# Design review: a minibinder for a peptidyl-prolyl cis-trans isomerase

The target is a eukaryotic peptidyl-prolyl cis-trans isomerase.

Target sequence: MSQQNPIVFFDVSIGGRPAGRMKMELFADVVPKTAENFRQLCTGEYKKNGEPQGYKNCTFHRVIKDFMIQGGDFLKGDGTGSMSIYGEKFADENFTIKHTGPGLLSMANSGPNTNGCQFFITSTKTEYLDGRHVVFGKLIDGLLTLRKIENVQTGPNNKPKLPVVITECGEY

Starting binder sequence: PDTEEEREEVLRQLNELIKEIKEKKAKSKKKDWFQWLIEYVEALKKAHLEGKLTVAVIREEIRMTREHANAQ

The predicted pose of the binder on its target:
Amino acid sequence: MSQQNPIVFFDVSIGGRPAGRMKMELFADVVPKTAENFRQLCTGEYKKNGEPQGYKNCTFHRVIKDFMIQGGDFLKGDGTGSMSIYGEKFADENFTIKHTGPGLLSMANSGPNTNGCQFFITSTKTEYLDGRHVVFGKLIDGLLTLRKIENVQTGPNNKPKLPVVITECGEY
Amino acid sequence: PDTEEEREEVLRQLNELIKEIKEKKAKSKKKDWFQWLIEYVEALKKAHLEGKLTVAVIREEIRMTREHANAQ
Repeated sequence: MSQQNPIVFFDVSIGGRPAGRMKMELFADVVPKTAENFRQLCTGEYKKNGEPQGYKNCTFHRVIKDFMIQGGDFLKGDGTGSMSIYGEKFADENFTIKHTGPGLLSMANSGPNTNGCQFFITSTKTEYLDGRHVVFGKLIDGLLTLRKIENVQTGPNNKPKLPVVITECGEY
Repeated sequence: PDTEEEREEVLRQLNELIKEIKEKKAKSKKKDWFQWLIEYVEALKKAHLEGKLTVAVIREEIRMTREHANAQ
């Protein structure tokens, strides 16, 4: 009997106003290690000194229209933080799934085998990232929310002018 | 909308960035890492020439790539 891939969610606000829910399937059947890291950071079940670690109250700190939205740096909030349930960084599990369109979840990194907590969600096909970033999930509902985030006004370094915050997250 | 002048300028910047990274690679013990970065910028350049990227995207990727290269 096949196991269902995990389904997780983000509730998102923009400037303190609800922007909707993104519902995401994690490809545990293809990238189980990468999917499990993201899942635990959504549920907060990974603890550090007894404190849940994860995406609740984390921001999307880098947004580029016609490219992607990036978040997950719950340590620094600016793209310089890295943590995973396996240690600071973990290996590229595989590159089986390609960046074929919008709504794909992919790991941000700073070179080979540097996956941590940061991720991005594509807003278009980004095939030039194939083989560089591990795709590990997809949006299954909430495309409107993705488009709202994608279209926020941004300032220097493509940082949203109004905070884009994951106000709640978890697993179904 | 992007102008032809802007598109030509970012192409020059991509070429310059590749040169900068190659110079850093030559002086570094982390040659495989810098080679990965060169290949990434070449992929961005190809996508730019194919009209798949905006100037705004290329400028941000140049900024991020320099930051990564300088952190090594």

All structures and binding changes described here are computational predictions, not experimental observations.

## Design 1: A47M and E60P

Predicted binding with A47M and E60P worsens sharply. In the starting binder, Ala47 in helix 2 rests against target Tyr128. Glu60 in helix 3 forms a salt bridge to the target's Arg62, hydrogen-bonds to its Asn158 and touches its Ile64. The variant cannot be placed reliably. Proline removes the charge and may distort the helix, while methionine may crowd Tyr128, but their effects cannot be separated.

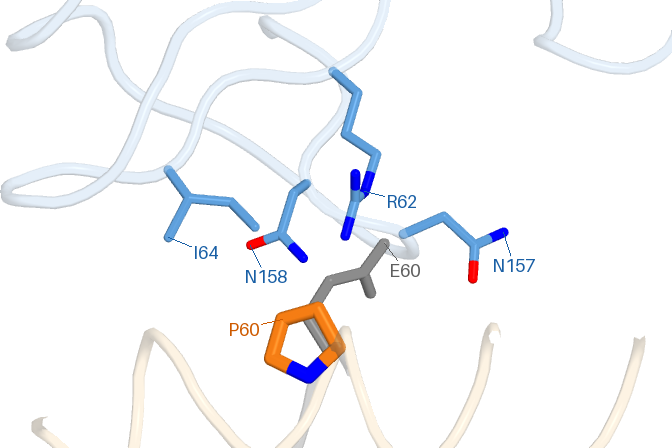
E60P, with the old side chain in gray, the new one in orange, and target Arg62, Ile64, Asn157 and Asn158 in blue. Throughout, dashed lines are the polar contacts of just the one model drawn; the discussion ignores those that don't recur across predictions.

## Design 2: R63L

Once R63L is made, the modelled interaction with the target is undermined. Binder Arg63, in helix 3, lies against target Asn157 and hydrogen-bonds to it, despite the like charge of target Arg62 nearby. The variant's placement is uncertain, but losing the hydrogen bond may cost more than relieving the repulsion gains.

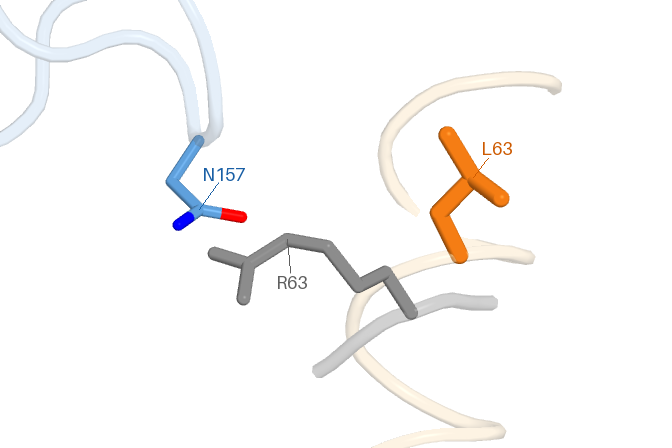
R63L beside target Asn157.

## Design 3: W33V and W36L

With W33V and W36L, the binder is predicted to bind far more weakly than the running best. In helix 2, Trp33 hydrogen-bonds to the backbone of target Ser110, and Trp36 covers target Gly111, Pro112 and Arg132. No dependable arrangement emerges for the variant. The smaller aliphatic side chains probably give up both the bond and the broad packing surface, though neither mutation is isolated.

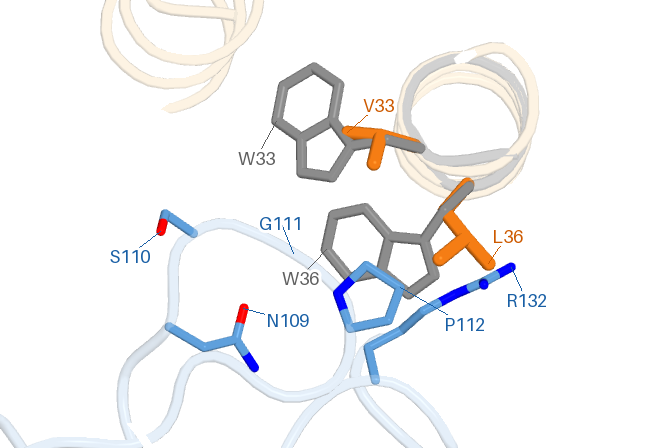
W33V and W36L overlaid on the earlier design's pose, with target Ser110, Gly111, Pro112 and Arg132.

## Design 4: W36Y

For W36Y, the prediction is greatly weakened binding relative to the running best. Tyrosine keeps an aromatic ring where binder Trp36 meets target Gly111, Pro112 and Arg132, yet the complex no longer models convincingly. The size and shape of the indole appear to matter beyond its aromatic character.

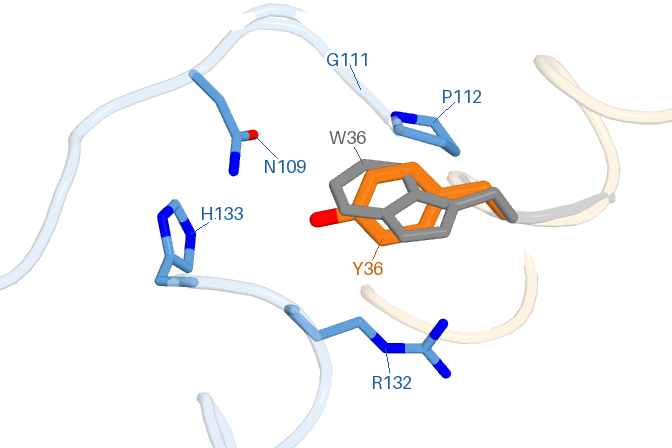
W36Y overlaid on the earlier design's pose, near target Gly111, Pro112, Arg132 and His133.

## Design 5: E60Y

Introduced into the running best, E60Y produces a loss in predicted binding. Tyrosine cannot reproduce the salt bridge from binder Glu60 to target Arg62, and its ring may fit poorly beside target Ile64 and Asn158. This is an inference, since the variant's binding geometry is unresolved.

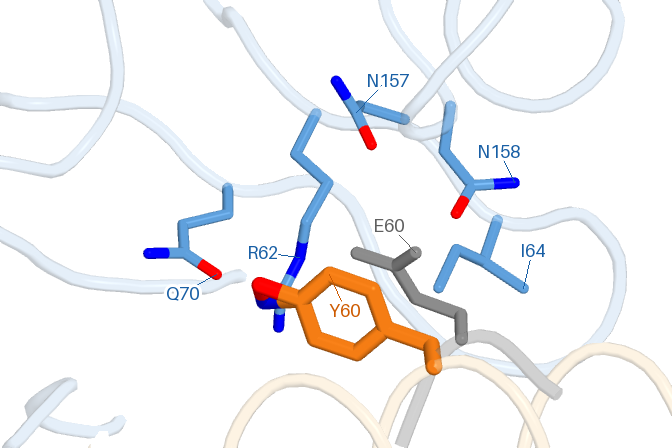
E60Y among target Arg62, Ile64, Gln70, Asn157 and Asn158.

## Design 6: E60D

Predicted binding with E60D improves. Binder Asp60 keeps the salt bridge to target Arg62, the hydrogen bond to Asn158 and the packing against Ile64, although it no longer packs against the first two. The shorter side chain may hold the same charge in place with less flexibility to lose on binding. E60D is carried forward.

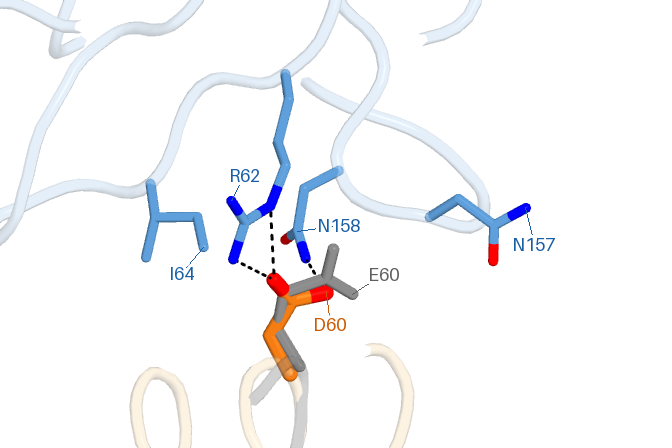
E60D with target Arg62, Ile64, Asn157 and Asn158.

## Design 7: D60L

Once D60L is made, the computed interaction is severely undermined, and the binder has no trustworthy placement. Leucine branches like aspartate but can neither pair with target Arg62 nor hydrogen-bond to target Asn158. This suggests that the carboxylate matters more than the shape.

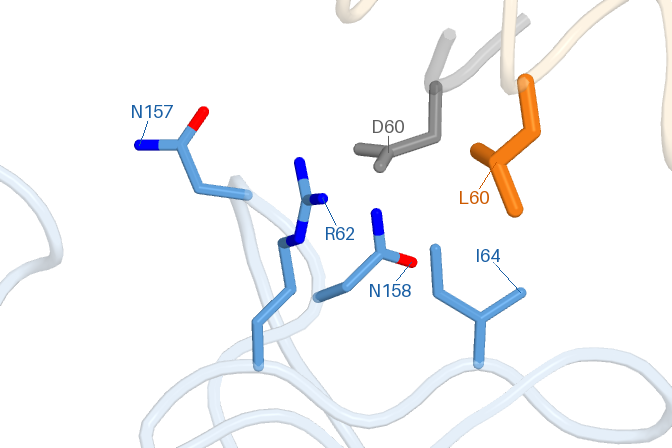
D60L facing target Arg62, Ile64, Asn157 and Asn158.

## Design 8: W36F

The W36F binder is expected to bind far more weakly than the running best. There, binder Trp36 lies over target Gly111, Pro112 and Arg132, with a backbone hydrogen bond to the last. The variant's contacts cannot be assigned with confidence. Because phenylalanine fares like tyrosine, the missing indole is a likelier cause of both losses than tyrosine's hydroxyl.

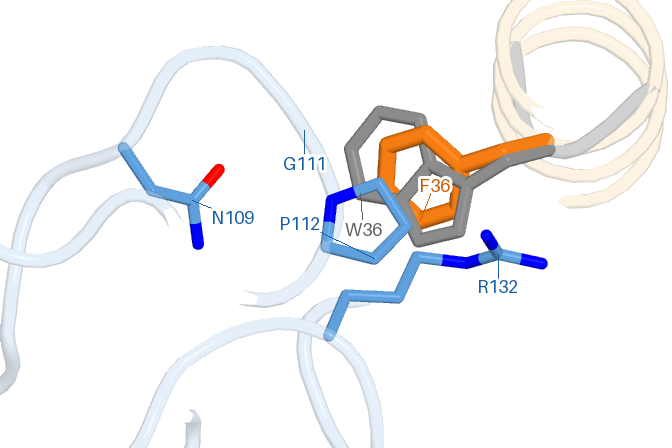
W36F overlaid on the earlier design's pose, with target Asn109, Gly111, Pro112 and Arg132.

## Design 9: Y40L

Introduced into the running best, Y40L produces a gain in predicted binding. Binder Tyr40, in helix 2, contacts target Leu129 and Arg132. Leucine keeps Arg132 and trades Leu129 for Tyr128, while binder Ala47 loses its own contact with Tyr128. A compact nonpolar side chain may let the helix settle more comfortably. Y40L joins E60D in the running best.

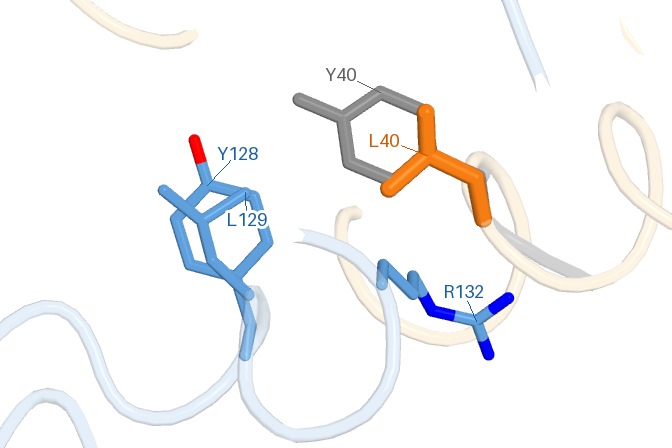
Y40L against target Tyr128, Leu129 and Arg132.

## Design 10: L44F

For L44F, the prediction is greatly improved binding relative to the running best. Binder Leu44, in helix 2, reaches only target Tyr128, whereas phenylalanine spans Phe67, Tyr128 and Leu129. The larger ring plausibly fills this hydrophobic patch more completely. Binder Ala47 regains its contact with Tyr128 as Leu40 loses it. L44F is retained.

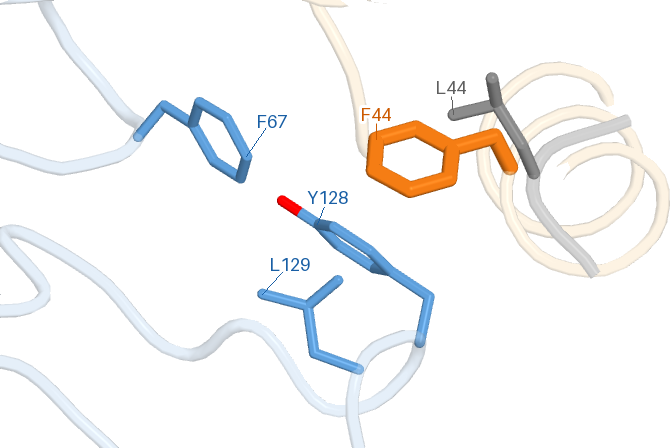
L44F with target Phe67, Tyr128 and Leu129.

## Design 11: R63I

Modelled binding with R63I worsens. Binder Ile63 makes no lasting contact with the target, so both the hydrogen bond and the packing with target Asn157 disappear. As with leucine, removing the positive charge near target Arg62 apparently fails to compensate.

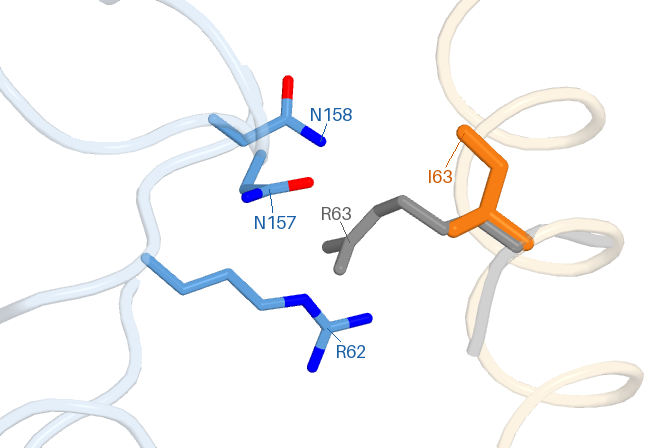
R63I near target Arg62, Asn157 and Asn158.

## Design 12: D60M

Once D60M is made, the predicted interaction is badly undermined, and the bound arrangement becomes uncertain. Methionine is flexible but lacks the carboxylate that binder Asp60 offers target Arg62 and Asn158. Even with Phe44 in place, the binder seems to depend on this polar anchor.

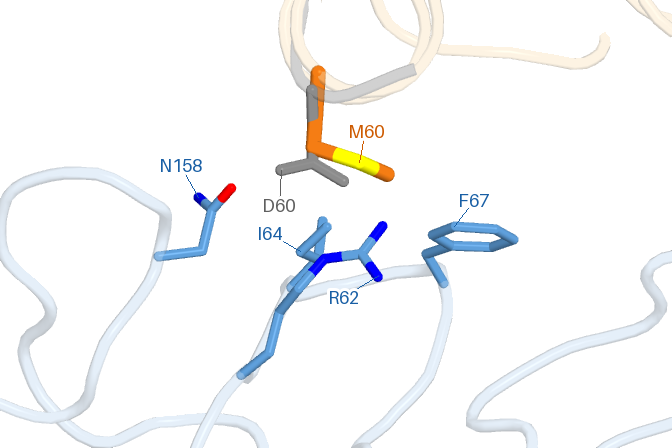
D60M among target Arg62, Ile64, Phe67 and Asn158.

## Design 13: L49R

With L49R, the binder is predicted to bind more weakly than the running best. Neither leucine nor arginine at this helix 2 position touches the target consistently, so the contacts do not explain the loss. An effect on the binder's own fold is possible.

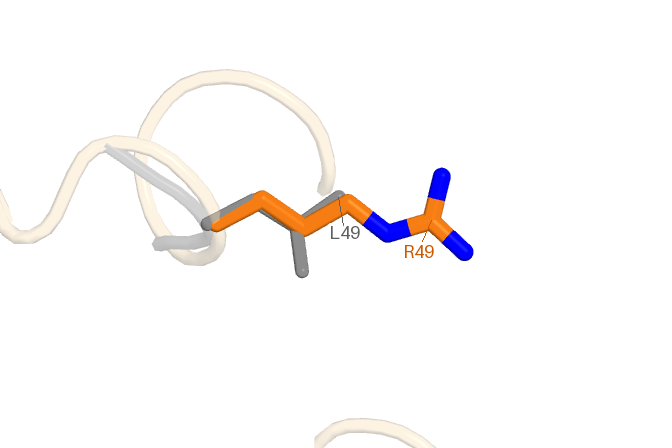
L49R, with no target residue close enough to draw.

## Design 14: R63A

For R63A, computed binding is much weaker than in the running best. Binder Ala63 loses arginine's contacts with target Asn157 and forms no stable replacement. Together with the leucine and isoleucine results, this points to a need for reach and hydrogen bonding here.

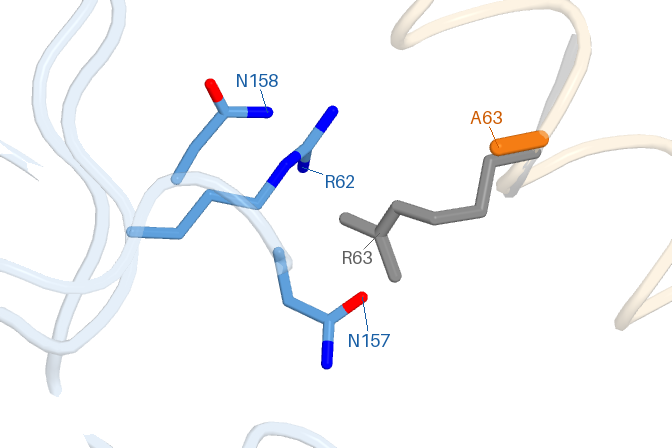
R63A near target Arg62, Asn157 and Asn158.

## Design 15: L37Q and E61Q

Introduced into the running best, L37Q and E61Q produce a gain in predicted binding. In helix 2, Leu37 has no persistent target contact, while Gln37 grazes target Ser110 and Gly111. In helix 3, Glu61 has already lost its starting contacts with target Arg62 and Phe67, and Gln61 restores neither.

Elsewhere, binder Ala43 now meets target Tyr128, and binder Arg63 hydrogen-bonds to the backbone of target Asn157. A subtle repositioning may explain the gain, but neither mutation can be credited alone. Both are carried forward.

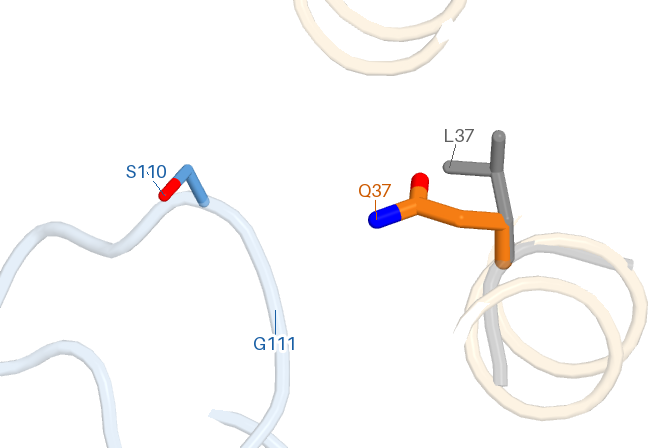
L37Q beside target Ser110 and Gly111.

## Design 16: L53A

Predicted binding with L53A holds about level. Leu53, in a binder loop, leans against target Tyr128. Alanine only skims that ring, and binder Ala43 also loses contact with it, suggesting that these contacts contribute little. The running best keeps Leu53.

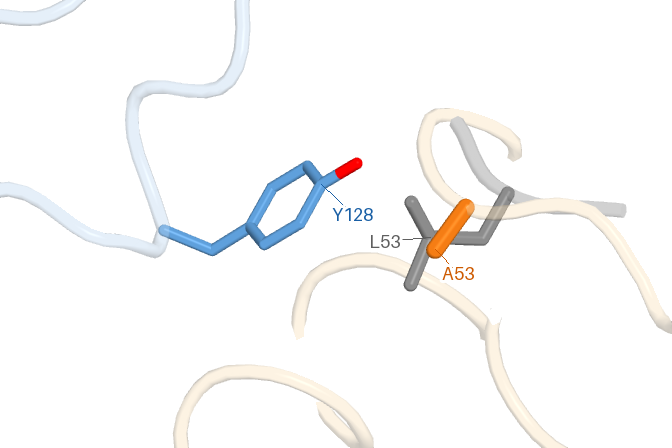
L53A beside target Tyr128.

## The best design and what the target wants

Design 15 is the best overall. It carries L37Q, Y40L, L44F, E60D and E61Q, has a confidently modelled interface, and is predicted to bind far better than the start.

Final binder sequence: PDTEEEREEVLRQLNELIKEIKEKKAKSKKKDWFQWQIELVEAFKKAHLEGKLTVAVIRDQIRMTREHANAQ

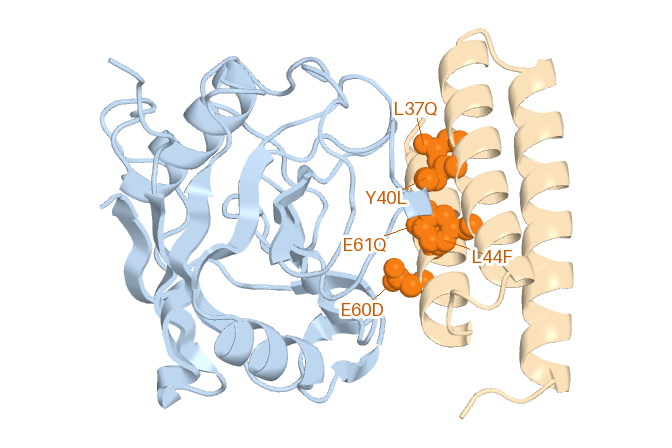
The final complex, with the target in pale blue, the binder in pale orange, and side chains that differ from the start as orange spheres.

On binder helix 2, the predictions favor tryptophan at position 36, against target Asn109, Gly111, Pro112 and Arg132. They prefer leucine to tyrosine at 40, beside target Arg132, and phenylalanine to leucine at 44, across target Phe67, Tyr128 and Leu129. On helix 3, they favor an acid at 60, preferably aspartate, for target Arg62 and Asn158, and arginine at 63 to reach target Asn157. Glutamines at 37 and 61 are supported only as a pair.

Other modelled contacts are not tested individually. Binder Trp33 and His68 meet target Ser110, binder Glu39 and Lys52 form salt bridges with target Arg132 and Glu127 respectively, and binder Val57 and Met64 rest against target Phe67 and Arg62 respectively.

The predictions argue against smaller rings at binder position 36, uncharged residues at 60, aliphatic residues at 63 and arginine at 49, while position 53 tolerates trimming to alanine.